# Reshaping a nanobody against a phage tail protein

Our target is a phage tail protein from Gammaproteobacteria.

Target sequence: MPATSQPSRDSILSDPDALSCTIYRAHETDPDGEELDMGDARVIITGQFEPPQEWDAKARADYFDGMPEEAFFTAVFASEAGSDSKGFFTVEADDYAAVTELDGSIAMFYVCERLDDGSYVMLREEDDEE

Starting nanobody: QVQLVESGGGLVQAGGSLRLSCTASGYTSGFYRMAWYRQAPGKERELVAAITRFGRTDYADSVKGRFTISRDNTKNTVSLQMDSLKPEDTAVYYCNAAAFDWSTIRTINFWGQGTQVTVSS

The two are predicted to dock like this:
Amino acid sequence: MPATSQPSRDSILSDPDALSCTIYRAHETDPDGEELDMGDARVIITGQFEPPQEWDAKARADYFDGMPEEAFFTAVFASEAGSDSKGFFTVEADDYAAVTELDGSIAMFYVCERLDDGSYVMLREEDDEE
Amino acid sequence: QVQLVESGGGLVQAGGSLRLSCTASGYTSGFYRMAWYRQAPGKERELVAAITRFGRTDYADSVKGRFTISRDNTKNTVSLQMDSLKPEDTAVYYCNAAAFDWSTIRTINFWGQGTQVTVSS
């Protein structure tokens, strides 16, 4: 998935492949504090994350740190609120994205990092069972 | 279920070092945040250091440059290296781990029982 530029906010918001999501941010200092509902966004999941070819085995192991490589995805986001409005936000590392899939189910992604090109790496979460 | 087991506390002279360790079990997807908090007698519990799943750290101002938090996601272990210890670092240190329950969209926090750190002058 090489890209020299990422789509604009307007392009993402109008893209028929974009999915609706809500972005949550953990309370930074109070472990009993409620998560912050940052607001609604559109997300395009552009593919599975492909580690750079120059990474050796140690670099890959350090990055994935025991998590399955196939659970990592690349994405672009656009806040639904306009850039000049009070509701505007930018997705940050460590946010969660609750993505509504086409069948209406919710998929949870952990936002790992923002890449230099403005896209994001996300880890798809799985349920814990009791 | 989920258990947090702390180790590494003890008595040390000022200027010395200790390394705390905490291992967590019970979640297959791991914890998005692990942290150390401390509480001295008569004081409120305070954050000492936190580390996210991808290694981003946050430190209390009072420990910056002296303490280092690290984690091993494959073992769900968080460690706190405490260097240049001062008497005011004396406290019970608590391991904390946070998971996000996607089915309810809520954070769940887990706590250890605490380990005493005493720094003599």

Every structure and every verdict on binding here is a computed prediction, with nothing measured.

## 1. Gly30 to Val

We begin in the nanobody's CDR1 with Gly30 to Val, and get a better predicted binder, which becomes our working design. Neither residue holds a steady contact, so the benefit may be indirect, perhaps from a stiffer loop. Binder Tyr32 and Phe54 gain hydrogen bonds to target Asp94 and Tyr110, while binder Ser29 loses one to target Asp128.

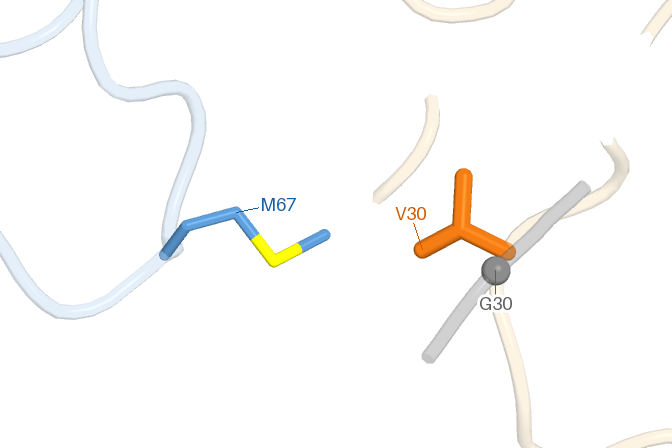
Gly30 to Val, with the old residue in gray, the new one in orange and target Met67 in blue. Here and below, any dashes link polar atoms that lie close in one sampled model; some don't hold up in repeat predictions, and the text doesn't count them.

## 2. Tyr32 to Gly, Trp102 to Ser

Now take Tyr32 to Gly in CDR1 with Trp102 to Ser in CDR3. This is a far poorer predicted binder, with no reliable placement on the target. The tyrosine lay against target Ala26, Tyr96 and Tyr110, and the tryptophan against Met108. Removing both rings probably costs too much buried surface.

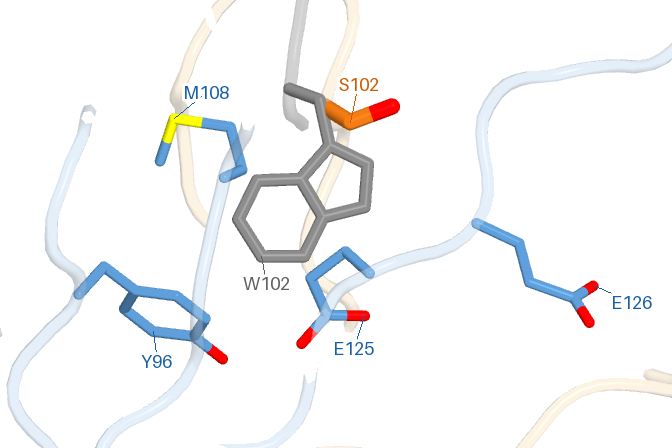
Trp102 to Ser, with target Tyr96 and Met108.

## 3. Arg33 to Asn, Phe54 to Tyr, Arg106 to Tyr

Arg33 to Asn, Phe54 to Tyr and Arg106 to Tyr, one in each CDR, make a much poorer predicted binder. Previously, the arginines hydrogen-bonded to target Glu28 and Glu35, and the phenylalanine nestled among target Tyr63, Tyr110, Cys112 and Glu113. The new complex is too uncertain to show which substitution does the harm.

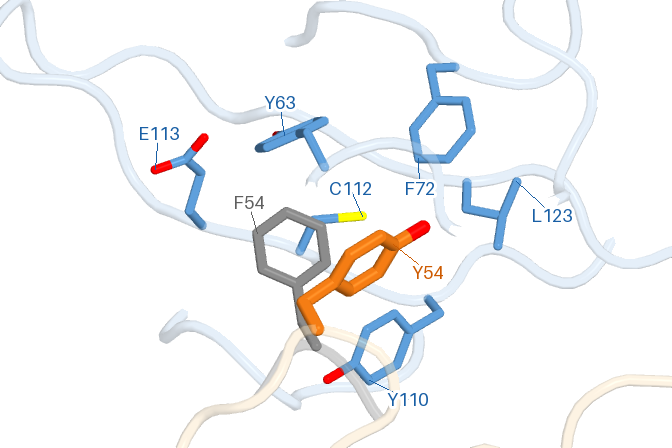
Phe54 to Tyr, shown with target Tyr63, Phe72, Tyr110 and Cys112.

## 4. Arg53 to Leu, Asp58 to Asn

In CDR2, Arg53 to Leu with Asp58 to Asn gives a better predicted binder, and we keep both. Leucine gives up a salt bridge to target Glu125, but stays against Tyr110 and reaches Met67. The asparagine grazes target Glu28 and Thr29. Removing a negative charge near that glutamate may help, though we cannot separate the two effects.

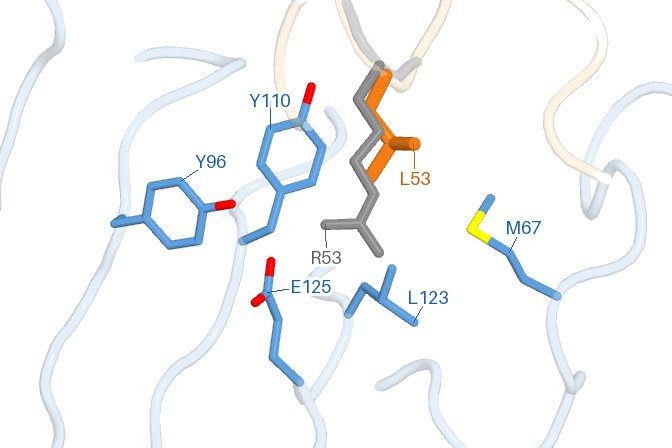
Arg53 to Leu, with target Met67, Tyr110 and Glu125.

## 5. Tyr32 to Pro, Arg56 to Lys, Arg106 to Thr

With Tyr32 to Pro, Arg56 to Lys and Arg106 to Thr, we have a poorer predicted binder. Look at binder position 56 in CDR2: arginine formed a salt bridge with target Asp94 and a hydrogen bond to the Cys112 backbone, whereas lysine only brushes Asp94. Charge alone may be insufficient there. The proline also loses target Ala26, and the threonine a faint contact with target Glu35.

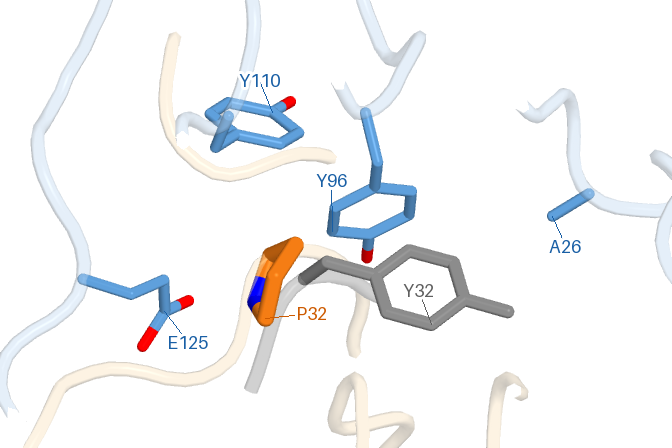
Tyr32 to Pro, alongside target Ala26, Tyr96 and Tyr110.

## 6. Tyr32 to Met, Arg56 to Val, Asn58 to Phe

Next come Tyr32 to Met, Arg56 to Val and Asn58 to Phe. The result is a far poorer predicted binder that finds no convincing position. Valine cannot reproduce the arginine's salt bridge to target Asp94, a plausible cost, but the other substitutions may contribute too.

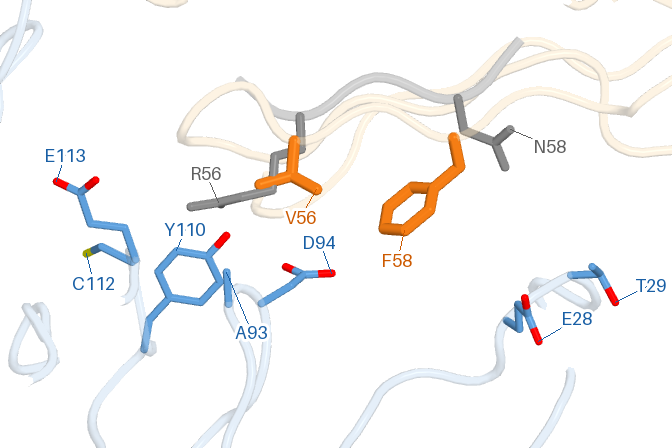
Arg56 to Val and Asn58 to Phe, with target Glu28, Thr29 and Asp94.

## 7. Thr28 to Ser, Asn96 to Gly

Thr28 to Ser in CDR1 and Asn96 to Gly in CDR3 yield a comparable predicted binder, so the working design stands. The serine drops a hydrogen bond to target Asp128. Binder Asn109 lets go of target Pro31 while binder Thr107 takes it up, so gains may offset losses.

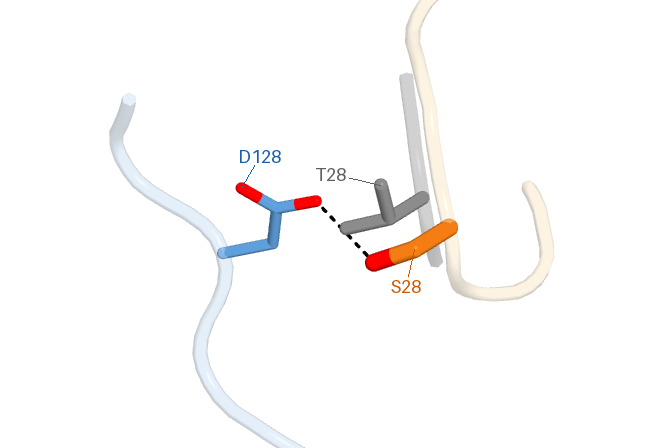
Thr28 to Ser, with target Asp128.

## 8. Thr28 to Asn, Phe54 to Glu

What about Thr28 to Asn with Phe54 to Glu? We get a much poorer predicted binder, without a trustworthy docked structure. The threonine hydrogen-bonded to target Asp128, and the phenylalanine sat among target Tyr63, Phe72 and Cys112. Burying a carboxylate in that largely nonpolar pocket is probably expensive.

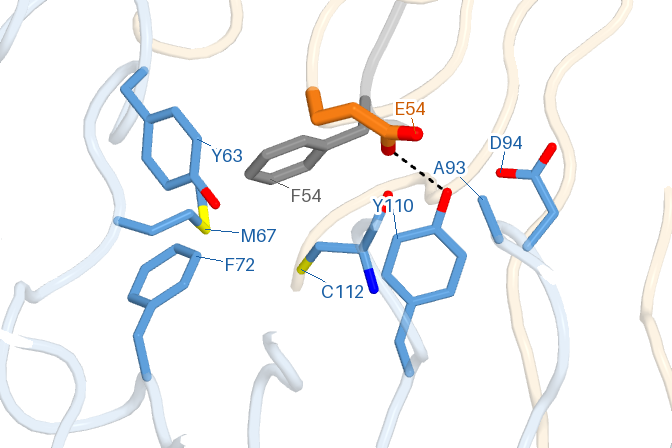
Phe54 to Glu, shown with target Tyr63, Phe72 and Cys112.

## 9. Tyr32 to Asp, Ala98 to Met, Asn109 to His

Tyr32 to Asp, together with Ala98 to Met and Asn109 to His in CDR3, produces a better predicted binder, and all three carry forward. The aspartate hydrogen-bonds to target Tyr96 and stays against Tyr110, despite the like charge of Glu125 nearby. Methionine reaches target Ala26, which alanine did not, perhaps covering for the departed tyrosine. Histidine still rests on target Pro31, without the asparagine's hydrogen bond.

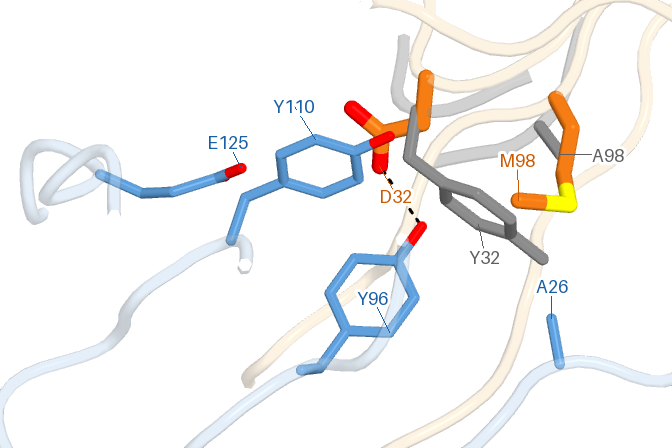
Tyr32 to Asp and Ala98 to Met, with target Ala26, Tyr96, Tyr110 and Glu125.

## 10. Thr52 to Gly

On its own, Thr52 to Gly in CDR2 is neither a better nor a poorer predicted binder, and we retain threonine. Glycine loses the hydrogen bond to target Asp94 and merely skims Asp94 and Tyr110. That bond therefore seems dispensable here.

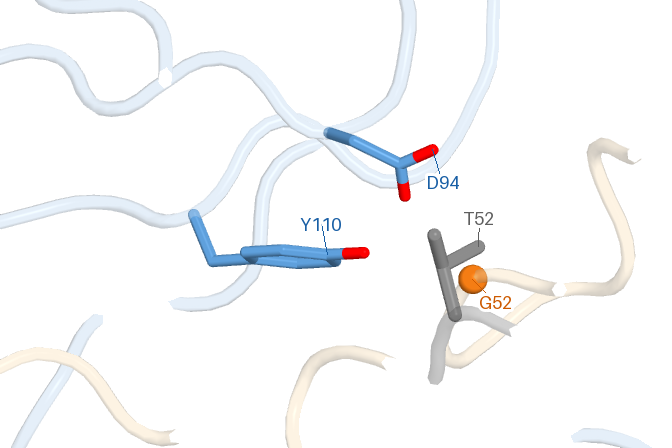
Thr52 to Gly, beside target Asp94 and Tyr110.

## 11. Asn58 to His, Arg106 to Tyr

Pair Asn58 to His with Arg106 to Tyr, and the design is a far poorer predicted binder. Neither newcomer holds a steady contact, whereas the asparagine grazed target Glu28 and Thr29 and the arginine leaned on target Glu35. Losing positive charge beside a glutamate may matter. Farther away, binder Asp32 loses its hydrogen bond to target Tyr96.

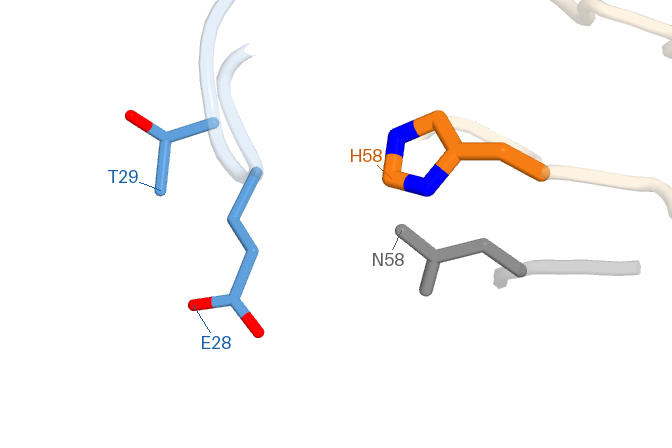
Asn58 to His, with target Glu28 and Thr29.

## 12. Phe100 to Arg, Ile105 to Lys

Within CDR3, Phe100 to Arg and Ile105 to Lys give us a poorer predicted binder. The arginine does form a salt bridge with target Glu35 and touches Tyr96 and Met108. But both original side chains lay against target Tyr24, and neither replacement does. Apparently, the new charge pair does not repay the lost nonpolar contact.

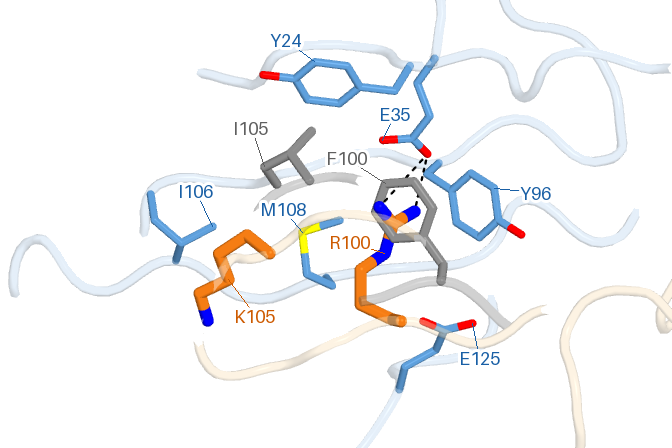
Phe100 to Arg and Ile105 to Lys, with target Tyr24, Glu35 and Tyr96.

## 13. Ile105 to Gly, Thr107 to Asn

Staying in CDR3, Ile105 to Gly with Thr107 to Asn makes a much poorer predicted binder. Glycine has no side chain to offer target Tyr24. The asparagine trades the threonine's hydrogen bonding to target Glu35 for a bond to the Gly33 backbone. Together, these changes probably loosen this stretch of the loop.

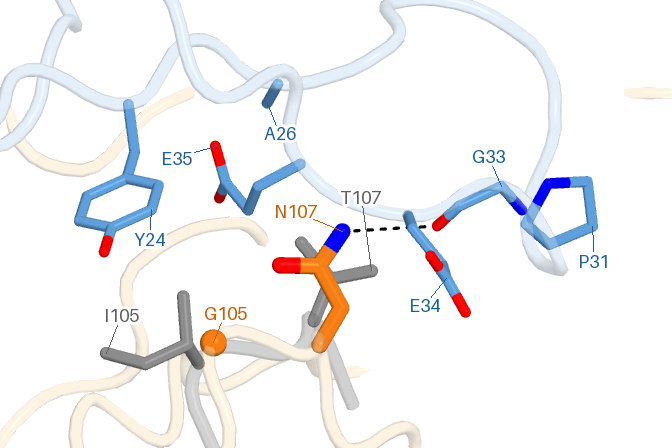
Thr107 to Asn and Ile105 to Gly, with target Tyr24, Gly33 and Glu35.

## 14. Thr52 to Val, Met98 to Asn

Thr52 to Val and Met98 to Asn leave us with a far poorer predicted binder. Valine touches target Asp94 without hydrogen-bonding, and asparagine fails to reach target Ala26. Since design 10 tolerates losing that bond, suspicion falls on removing methionine, although a nonpolar valine against aspartate could also hurt.

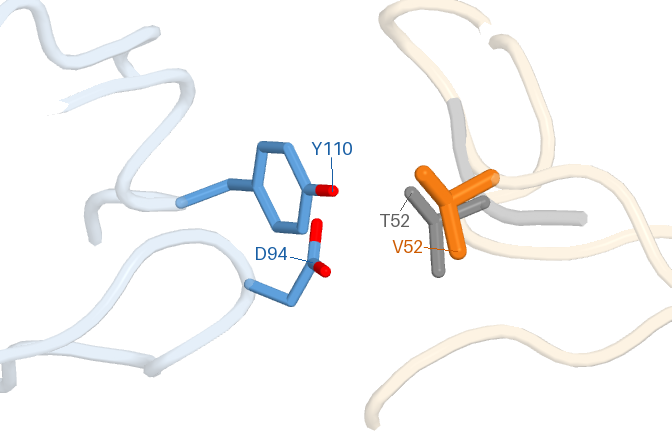
Thr52 to Val, beside target Asp94 and Tyr110.

## 15. Leu53 to Arg, Thr57 to Ile

Back in CDR2, Leu53 to Arg with Thr57 to Ile is a better predicted binder and becomes the working design. Arginine gives up target Met67 and restores the salt bridge to Glu125, while binder Arg33 gains a hydrogen bond to the target's His27 backbone. Binder position 57 has no steady contact before or after. Notice that design 4 improves with the opposite swap, so the accompanying substitutions or the changed surroundings probably matter.

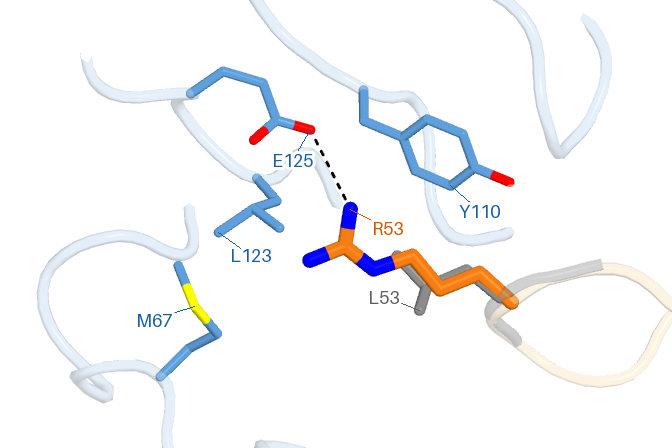
Leu53 to Arg, with target Met67, Tyr110 and Glu125.

## 16. Thr52 to Asn, Arg53 to Ser, Phe54 to Tyr

Now change three neighbors: Thr52 to Asn, Arg53 to Ser and Phe54 to Tyr. Out comes a much poorer predicted binder. Asparagine hydrogen-bonds to target Tyr110 and Cys112, and tyrosine to target Tyr63. Yet the salt bridge to target Glu125 disappears, the nanobody shifts, and its Arg33 and Tyr37 lose their bonds to the target backbone. Local gains seem to cost the wider fit.

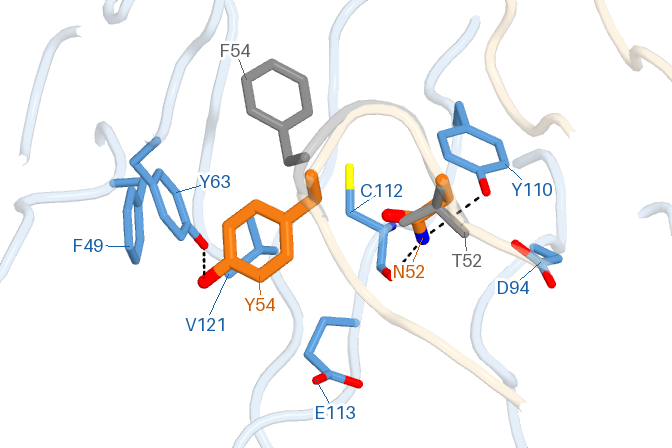
Phe54 to Tyr and Thr52 to Asn, with the old binder laid onto the new pose, beside target Tyr63, Asp94 and Tyr110.

## 17. Asp32 to Pro, Arg33 to Leu, Phe100 to Tyr

Combining Asp32 to Pro, Arg33 to Leu and Phe100 to Tyr gives a far poorer predicted binder. The tyrosine keeps contact with target Tyr96, but proline cannot hydrogen-bond to it as aspartate did, and leucine loses the arginine's bonds to the backbone of target His27 and Glu28. The nanobody sits differently, plausibly because those CDR1 anchors are gone.

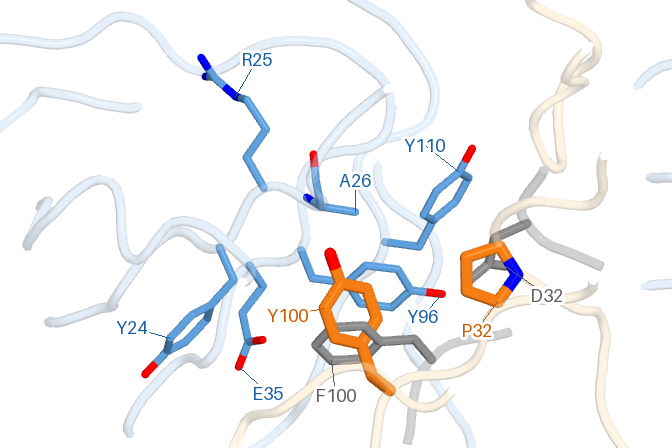
Phe100 to Tyr and Asp32 to Pro, with target Tyr24, Tyr96 and Tyr110.

## 18. Val30 to Gln, Asp32 to Asn, Arg106 to Thr

Consider Val30 to Gln, Asp32 to Asn and Arg106 to Thr: together, a much poorer predicted binder. Glutamine adds a hydrogen bond to target Asp65, and asparagine preserves the one to target Tyr96. Threonine loses target Glu35, and binder Arg33 releases target His27. These modest changes do not readily explain so large a drop.

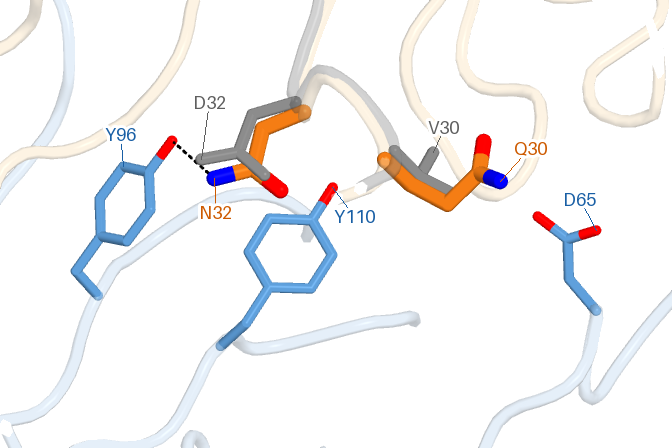
Asp32 to Asn and Val30 to Gln, with target Asp65, Tyr96 and Tyr110.

## What this target wants

Our best overall is design 15, a far better predicted binder than the starting nanobody. It carries Val30, Asp32, Ile57, Asn58, Met98 and His109.

Final sequence: QVQLVESGGGLVQAGGSLRLSCTASGYTSVFDRMAWYRQAPGKERELVAAITRFGRINYADSVKGRFTISRDNTKNTVSLQMDSLKPEDTAVYYCNAMAFDWSTIRTIHFWGQGTQVTVSS

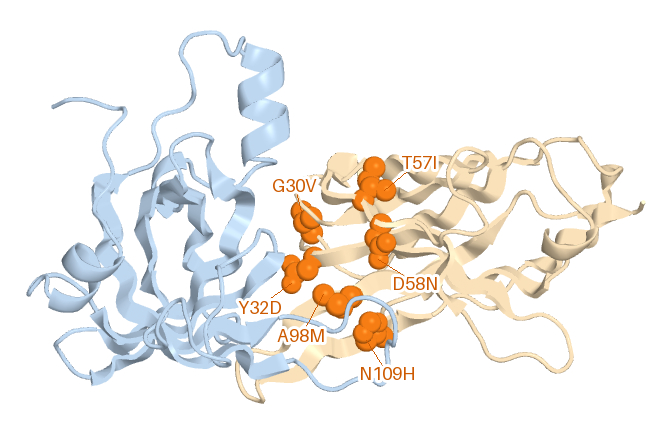
The final complex, with the target pale blue, the binder pale orange and side chains that differ from the start as orange spheres.

So what should we take away? In CDR2, the predictions favor a nonpolar ring, Phe54, among target Tyr63, Phe72, Tyr110 and Cys112. Beside it, binder Arg56 pairs with target Glu28 and Asp94, and binder Arg53 with target Glu125, although leucine also serves at 53. In CDR1, they favor Asp32 hydrogen-bonding to target Tyr96 and Arg33 holding the target backbone.

In CDR3, they favor substantial hydrophobic side chains: Met98 on target Ala26, Phe100 and Trp102 around target Tyr96, and Ile105 on target Tyr24. Binder Arg106 and the hydrogen-bonding Thr107 meet target Glu35, while binder His109 and the framework rings Tyr37 and Trp111 gather around target Pro31.

The cautions are inferences, since most substitutions come in groups. The predictions disfavor putting charge in the pocket that holds binder Phe54, shrinking or charging the hydrophobic CDR3 residues, and replacing the binder's arginines at 33, 56 or 106. On this acidic target, they reward well-placed positive charge and preserved nonpolar contact more than an extra polar bond that disturbs the rest of the fit.